The surface covered by this nanobody lay on a y4mF-family transcriptional regulator from Enterobacteriaceae. It consisted of helical segments bearing charges of both signs and an adjoining loop that presented a tryptophan. All structures and binding effects described here were computed, and none was measured.

The target sequence was: MGLLNMFNDAVKKLQKEKRVLTLGQLVDAICSGDLRKECKLDRNAFAELVGTTRKTIREYEAWEKSPQMRMIFNIAATLGIKLQMPGAHHGND

The starting nanobody was: QLQLVESGGGLVQAGGSMRLSCAASRNIINYPMGWHRQAPGKQRELVAKIGDKGAEYADSVKGRFTISRDNTKNTVYLQMNSLKVEDTAVYYCAARDIGSAGAYWGQGTQVTVSS

In silico complex, binder last:
Amino acid sequence: MGLLNMFNDAVKKLQKEKRVLTLGQLVDAICSGDLRKECKLDRNAFAELVGTTRKTIREYEAWEKSPQMRMIFNIAATLGIKLQMPGAHHGND
Amino acid sequence: QLQLVESGGGLVQAGGSMRLSCAASRNIINYPMGWHRQAPGKQRELVAKIGDKGAEYADSVKGRFTISRDNTKNTVYLQMNSLKVEDTAVYYCAARDIGSAGAYWGQGTQVTVSS
């Protein structure tokens, strides 16, 4: 884990937001590349932050590989994102 | 169950232009859309994609290719200008399914750029 990633202002801001997303919203943010860009990280730095390879991040963003649930939960935990399952709580979507 | 059909490919001279179309079988307003290509002996690569926050391009095509969408026609386009021999590939249209990890792919259209 790179020291620069620990001190990145954009990552810290995201972690402090404690953003609530559905599983689908988080998967969309990962595969669009929007989550990584919001962190202001290139693919290598983002991969290092979340514990995977640059190749894997590129494949997610090109829709060539789908993130497994274990990786989705790990990314959420790393960025302080709370996952909310649609319809399980009160069907408000 | 989204079906995608590419068209517009063919033979073109280097320096020329070509426009690819991707017709979708239903409304695409909620689908991020993209174009990939696969040259002989190479892995498929993302060329361009377009979503709610705009378009993104591979470095090798920036300034030469433009992705656009017409949601009223359920169609995505790839305008390719200043074509080079290295742009020769099968071009595939793709749609990412919102809220899932899945994607839909077309069958591809051949683009051949001759010098």
């Amino acid at each position: 884990m790179g020291l620069l990633n620990m001190f990145n202002d954009a990552v810290k801001k995201l972690q402090k937001e404690k953003r609530v997303l559905t599983l689908g919203q988080l998967v969309d943010a990962i595969c669009s590349g929007d989550l990584r860009k919001e962190c202001k990280l290139d693919r290598n730095a983002f991969a290092e932050l979340v514990g995977t390879t640059r190749k894997t991040i590129r494949e997610y963003e090109a829709w060539e590989k789908s993130p497994q649930m274990r990786m989705i939960f790990n990314i959420a935990a790393t960025l302080g994102i709370k996952l909310q399952m649609p319809g399980a709580h009160h069907g408000n979507d | 169950q989204l079906q995608l059909v590419e068209s517009g490919g063919g033979l073109v001279q280097a320096g020329g232009s070509m426009r690819l179309s991707c017709a979708a079988s239903r409304n695409i307003i909620n689908y991020p859309m993209g174009w990939h290509r696969q040259a002989p002996g190479k892995q498929r690569e993302l060329v361009a994609k377009i979503g709610d926050k705009g378009a993104e391009y591979a470095d090798s095509v920036k300034g030469r290719f433009t992705i656009s969408r017409d949601n009223t026609k359920n169609t995505v386009y790839l305008q390719m200008n200043s074509l080079k021999v290295e742009d020769t590939a099968v071009y595939y249209c793709a749609a990412r399914d919102i809220g899932s990890a899945g994607a839909y792919w077309g069958q591809g259209t051949q683009v051949t750029v001759s010098s």

Residues are numbered sequentially along each chain, not by an antibody convention. In the starting model, binder residues Pro32, Lys49, Ala94 and Arg96 surrounded target Trp63. Binder Arg96, Lys53 and Glu56 formed salt bridges with target Asp28, Asp34 and Lys37, respectively. From the nanobody framework, His36 hydrogen-bonded to the backbone of target Ala62, and Leu46 rested against the same residue. Each candidate was made from, and compared with, the current lead, initially this starting design.

The first candidate carried Ile98Tyr in CDR3, the nanobody's third binding loop, and its predicted binding was impaired. Isoleucine had lain against target Asp28. The variant could not be placed reliably on the target, so a poor fit of the larger ring remained only an inference.

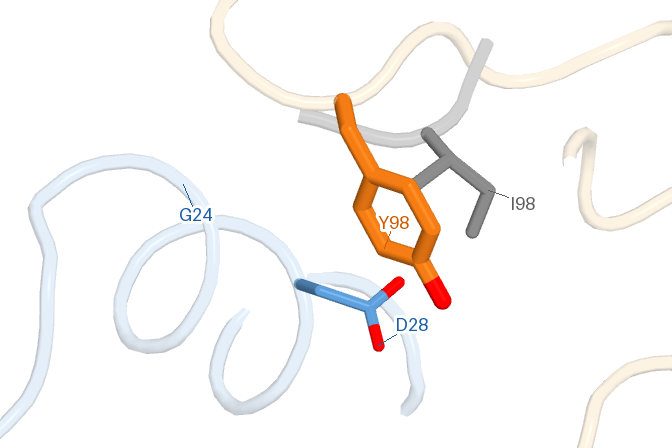
Ile98Tyr is shown near target Gly24 and Asp28, with the old side chain gray, the new one orange and target residues blue. Each close-up shows one of several predicted models, with close polar atoms joined by dashes; only those that persist from model to model count as bonds in the text.

Ala103Ile, also in CDR3, was rated a likely looser binder than the current lead in the predictions. Alanine had only grazed target Trp63. A branched side chain may have needed more room than was available, although no dependable bound structure emerged to show this.

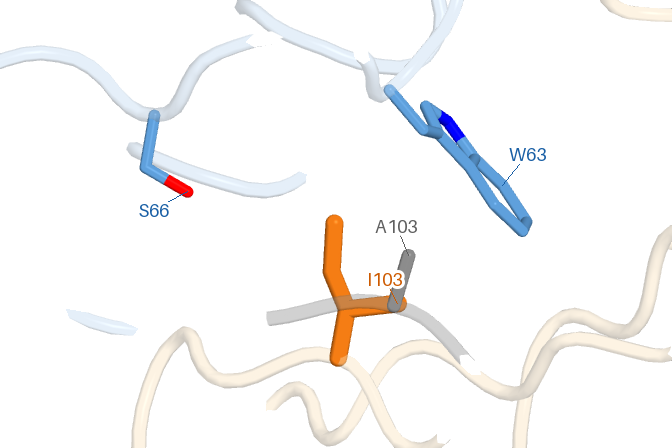
Ala103Ile is shown with target Trp63 and Ser66.

The Glu56Tyr candidate, altered in CDR2, was expected to bind more weakly than the current lead. Glutamate had paired with target Lys37. The tyrosine's position was uncertain, but a neutral phenol could not have reproduced that salt bridge.

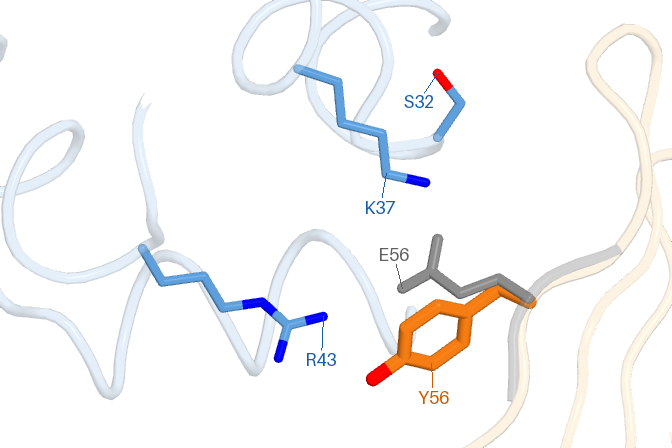
Glu56Tyr is overlaid on the earlier pose, with target Ser32, Lys37 and Arg43.

The computed outcome of Gly99Leu in CDR3 was a less stable complex. The glycine backbone had hydrogen-bonded to target Asp28, whereas the leucine's contacts could not be established. Glycine permits backbone angles that other residues resist, and the loop may have relied on that freedom.

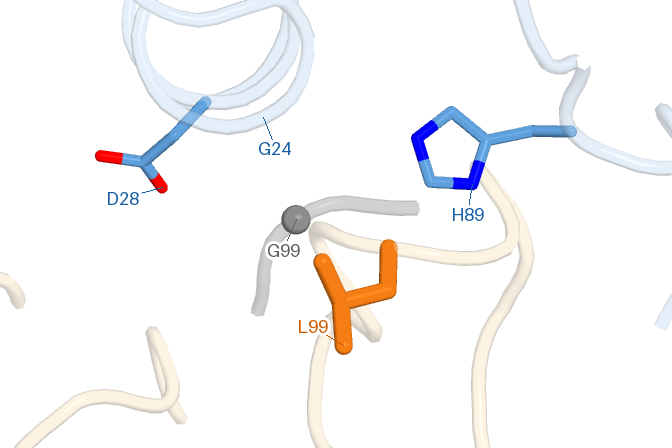
Gly99Leu is shown with target Gly24, Asp28 and His89.

With Arg96Trp and Ala101Ile introduced together into CDR3, predicted affinity fell. Arginine had bridged to target Asp28 while lying against Cys31 and Trp63, and the alanine backbone had hydrogen-bonded to target Ser66. No trustworthy pose remained. Loss of the positive charge was a plausible cause, but the two mutations were not separated.

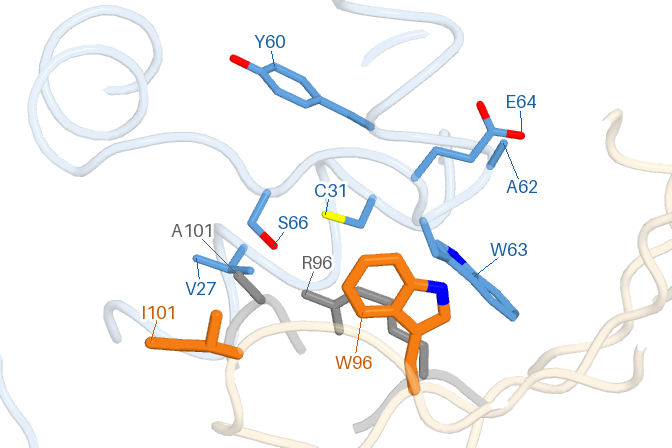
Arg96Trp and Ala101Ile are overlaid on the earlier pose, with target residues including Cys31, Trp63 and Ser66.

In modelled binding, the CDR2 candidate Glu56Trp was impaired. Like tyrosine, tryptophan removed the carboxylate that had faced target Lys37 and left the binding geometry unresolved. The two results suggested that aromatic bulk was a poor match for this charged patch.

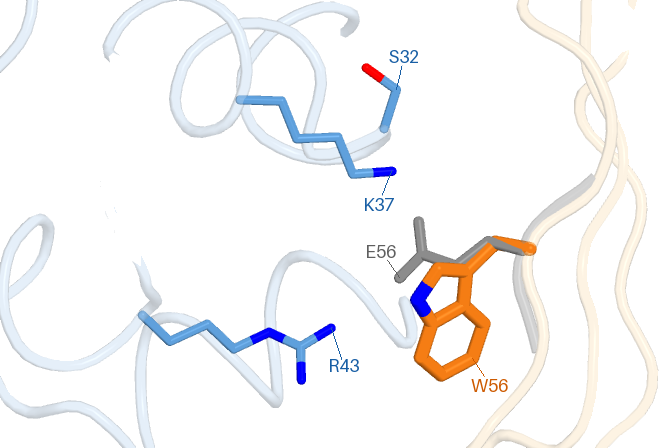
Glu56Trp is overlaid on the earlier pose, with target Ser32, Lys37 and Arg43.

Pro32Phe in CDR1, combined with Glu56Asp in CDR2, was predicted to be about on par with the current lead, which was retained. Proline had rested on target Trp63, while phenylalanine only brushed target Gly24 and Asp28. The shorter acid at binder position 56 lost the bridge to target Lys37 and sat near the like charge of target Asp34.

Elsewhere, binder Lys49 lost its hydrogen bond to target Glu61, Lys53 its bridge to target Asp34, and Ile98 its contact with target Asp28. In exchange, binder His36 and Trp105 settled against target Trp63, and binder Gln43 against target Arg58. The new packing may have offset the losses.

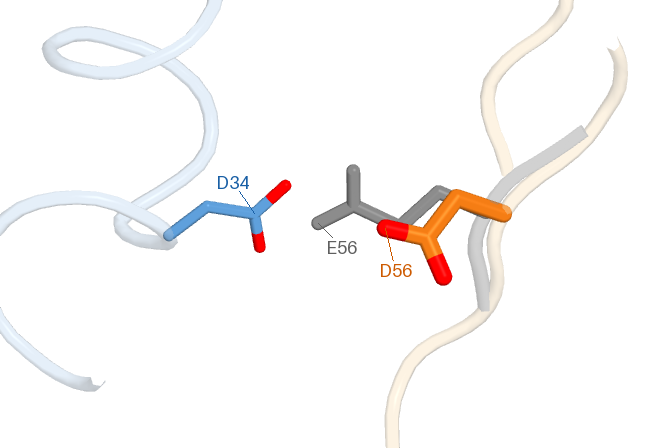
Glu56Asp is shown beside target Asp34, with the old binder laid onto the new pose.

A candidate bearing Met33Leu and Gly34Phe in CDR1 was expected to hold the target more weakly than the current lead. Both original residues had made only glancing contact with target Trp63, and neither replacement could be located with confidence. A ring in place of glycine might have crowded the site, but its effect could not be distinguished from that of the leucine.

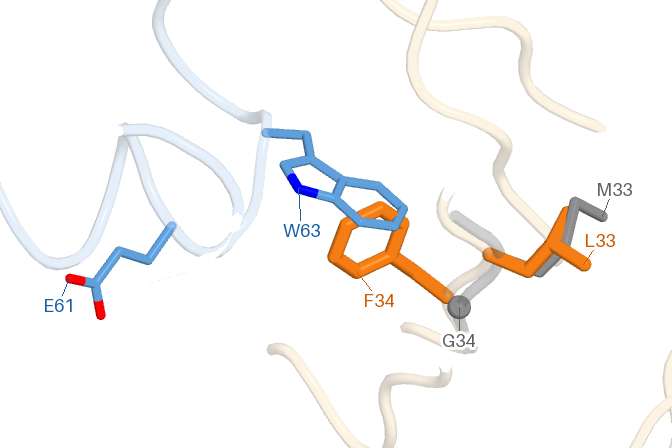
Met33Leu and Gly34Phe are overlaid on the earlier pose, with target Glu61 and Trp63.

Arg96Ser, made alone in CDR3, destabilized the modelled complex. No reliable arrangement was obtained, but serine lacked both the charge that had engaged target Asp28 and the long chain that had reached Cys31 and Trp63. Either loss could have mattered.

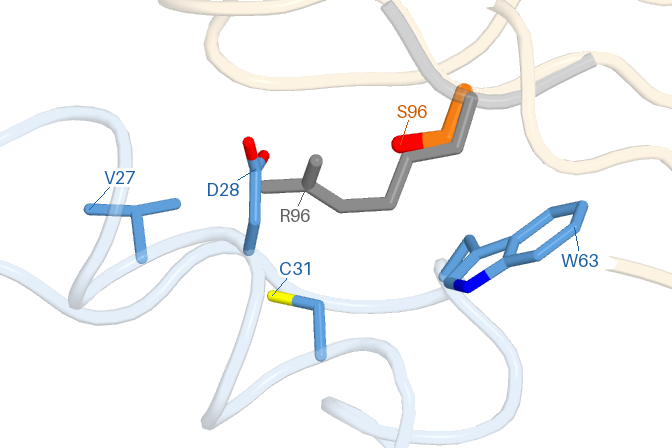
Arg96Ser is overlaid on the earlier pose, with target Val27, Asp28, Cys31 and Trp63.

When the binder received Lys49Phe in CDR2 and Gly99Asn in CDR3, its computed affinity dropped. Lysine had donated hydrogen bonds to the backbone of target Ser32 and Glu61 while lying along Trp63, and the glycine backbone had bonded to target Asp28. A phenyl ring could not supply the lysine's hydrogen bonds, although the uncertain pose and the paired mutation left the cause open.

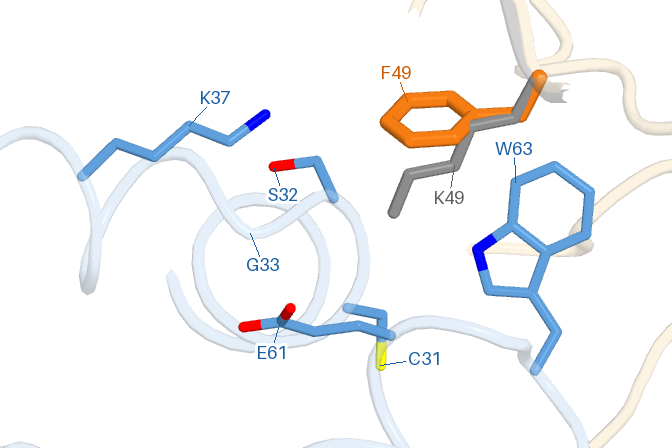
Lys49Phe is overlaid on the earlier pose, with target residues including Ser32, Glu61 and Trp63.

Predicted binding was impaired for the candidate combining Pro32Phe in CDR1 with Lys53His in CDR2. Proline had contacted target Trp63, and lysine had both packed and paired with target Asp34. The new contacts were undetermined. Because Pro32Phe had been tolerated alongside Glu56Asp, suspicion fell on the shorter, largely neutral histidine, but it was never tested alone.

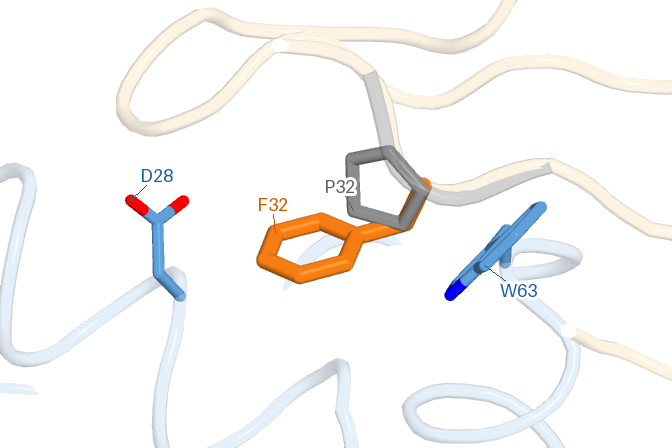
Pro32Phe is overlaid on the earlier pose, with target Asp28 and Trp63.

Arg96Thr in CDR3 registered in the computation as probably looser than the current lead. Like serine, threonine yielded no credible pose. Its extra methyl group apparently could not replace arginine's bridge to target Asp28 or its packing against Cys31 and Trp63.

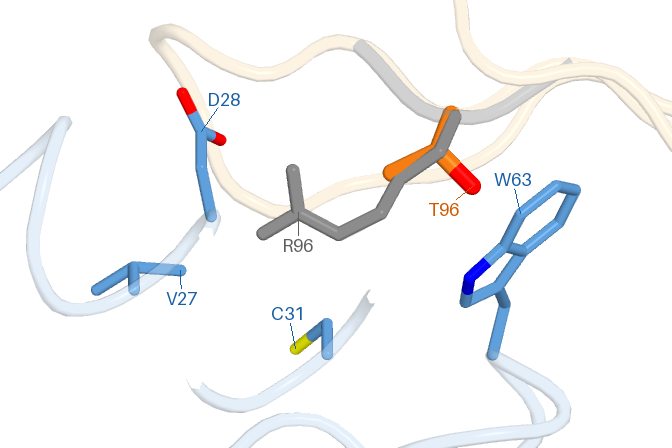
Arg96Thr is overlaid on the earlier pose, with target Val27, Asp28, Cys31 and Trp63.

The CDR3 candidate Gly102Asn was expected to bind more tightly, and it became the current lead. Glycine had skimmed target Ser66, while asparagine made no persistent contact with the target. The contacts therefore did not explain the gain, and an effect on loop shape was only a possibility.

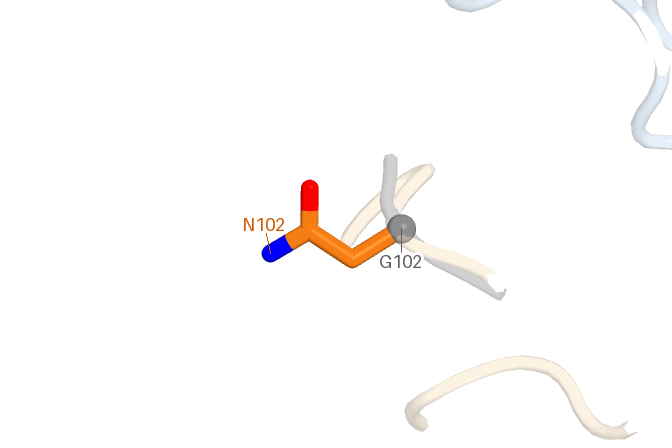
Gly102Asn is shown with no target residue close enough to be drawn.

The predicted outcome of adding Arg96Tyr and Asp97Asn to CDR3 was a greatly destabilized complex. Arginine had engaged target Asp28, Cys31 and Trp63, whereas binder Asp97 had scarcely reached target Asp28. The variant had no well-defined placement. The earlier single mutations at position 96 implicated loss of the arginine, without excluding a contribution from Asp97Asn.

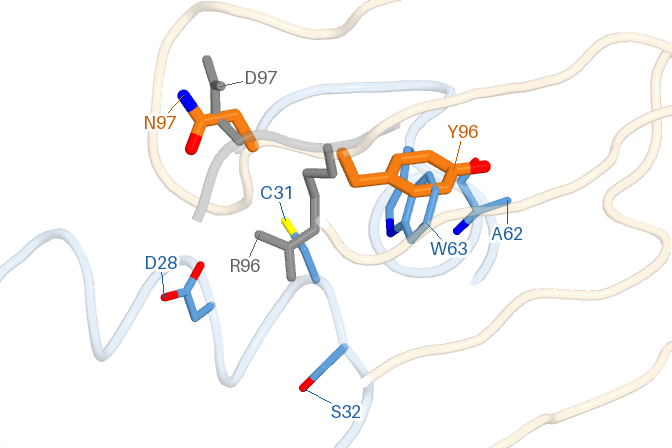
Arg96Tyr and Asp97Asn are overlaid on the earlier pose, with target residues including Asp28, Cys31 and Trp63.

Modified by Pro32Met in CDR1 and Gly99Leu in CDR3, the binder lost predicted affinity. Methionine kept the proline's contact with target Trp63 and added one with Asp28. Leucine, however, lacked the glycine's backbone bond to target Asp28 and only grazed target Leu23.

The binder also shifted. Its His36 and Trp105 gained packing against target Trp63, but its Glu56 approached the like-charged target Asp34. The His36 hydrogen bond and Leu46 packing at target Ala62 disappeared, as did the bond from binder Lys49 to target Ser32. Here the added packing seemed insufficient compensation.

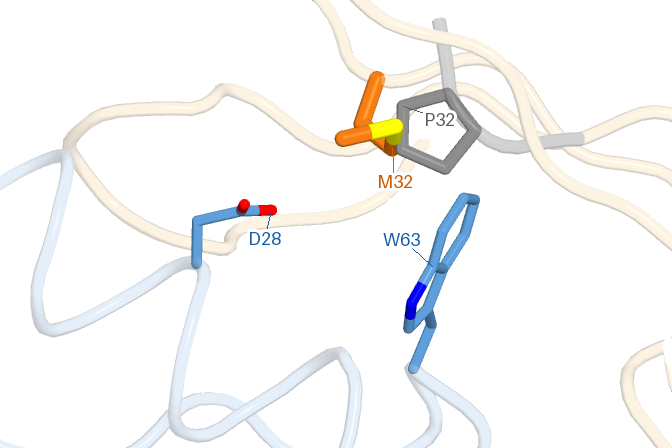
Pro32Met is shown with target Asp28 and Trp63.

With Asp97Arg and Ile98Val in CDR3, modelled binding was greatly improved, and both mutations joined Gly102Asn in the current lead. The two positions touched target Asp28 only lightly, both in the preceding lead and in this candidate. The one new interaction was a hydrogen bond from binder Lys49 to the backbone of target Cys31. Exchanging a negative charge for a positive one near target Asp28 may have helped even without a salt bridge, and the smaller valine may have let the loop settle. Neither mutation could be credited alone.

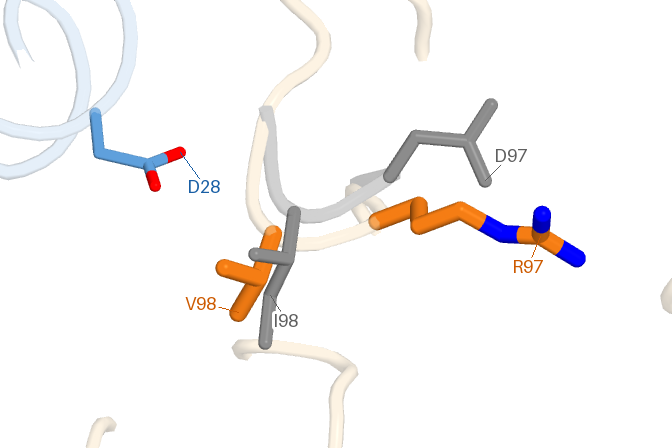
Asp97Arg and Ile98Val are shown with target Asp28.

Lys49Gln in CDR2 was predicted to give a far looser binder than the current lead. Lysine had hydrogen-bonded to the backbone of target Cys31, Ser32 and Glu61. Glutamine retained only the bond to Ser32, although it still lay against target Trp63. Binder His36 gained packing against target Ala62 and Trp63, but binder Leu46 and Pro32 lost theirs. A salt bridge between binder Arg44 and target Glu64 also broke, and binder Glu56 came near the like charge of target Asp34. A neutral amide apparently could not gather the backbone carbonyls as the ammonium group had.

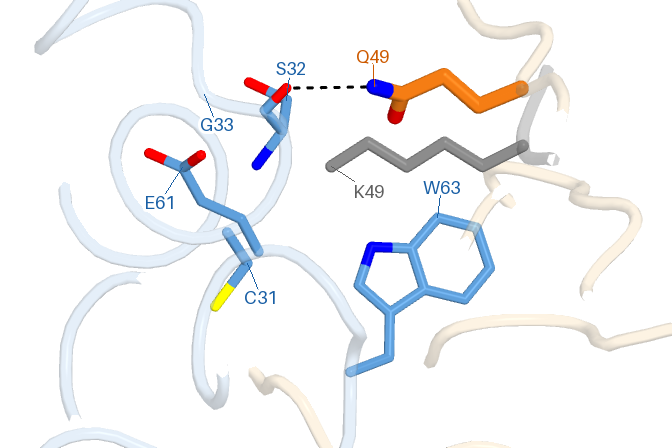
Lys49Gln is shown with target Cys31, Ser32, Gly33, Glu61 and Trp63.

The best design overall carried Asp97Arg, Ile98Val and Gly102Asn. Its predicted binding was far better than that of the starting nanobody, and its interface was modelled with moderate confidence.

Its sequence was: QLQLVESGGGLVQAGGSMRLSCAASRNIINYPMGWHRQAPGKQRELVAKIGDKGAEYADSVKGRFTISRDNTKNTVYLQMNSLKVEDTAVYYCAARRVGSANAYWGQGTQVTVSS

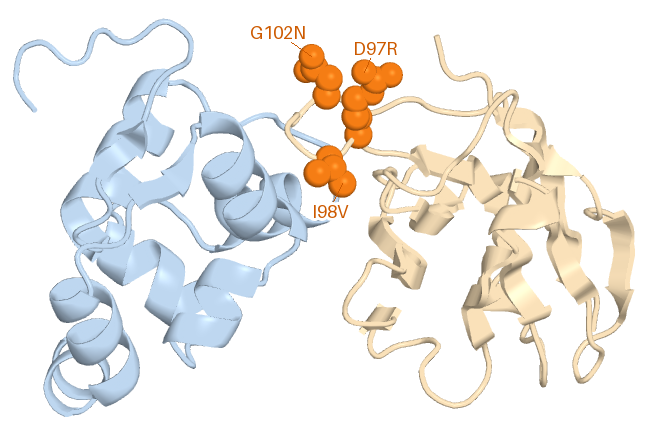
The final complex is shown with the target pale blue, the binder pale orange and the side chains that differ from the start as orange spheres.

The predictions favored a binder that enclosed target Trp63 while satisfying the polar groups around it. Binder Lys49 and Arg96 did both, laying their long chains against the ring and directing their charged tips to the target backbone and Asp28, respectively. Binder Pro32 and Ala94 completed the enclosure, while Gly99 and Ala101 offered backbone hydrogen bonds to target Asp28 and Ser66. Complementary charges bordered this core, with binder Lys53 facing target Asp34, Glu56 facing target Lys37 and Arg43, and Arg44 facing target Glu64. Some like-charge proximity persisted, between binder Asp52 and target Asp34 and between binder Glu56 and target Glu61.

The favored mutations lay at lightly contacting CDR3 positions: arginine at 97 together with valine at 98, and asparagine at 102. The predictions argued against replacing binder Lys49 or Arg96 with neutral residues, placing aromatic rings at 56 or 98, and adding bulk at 99 or 103.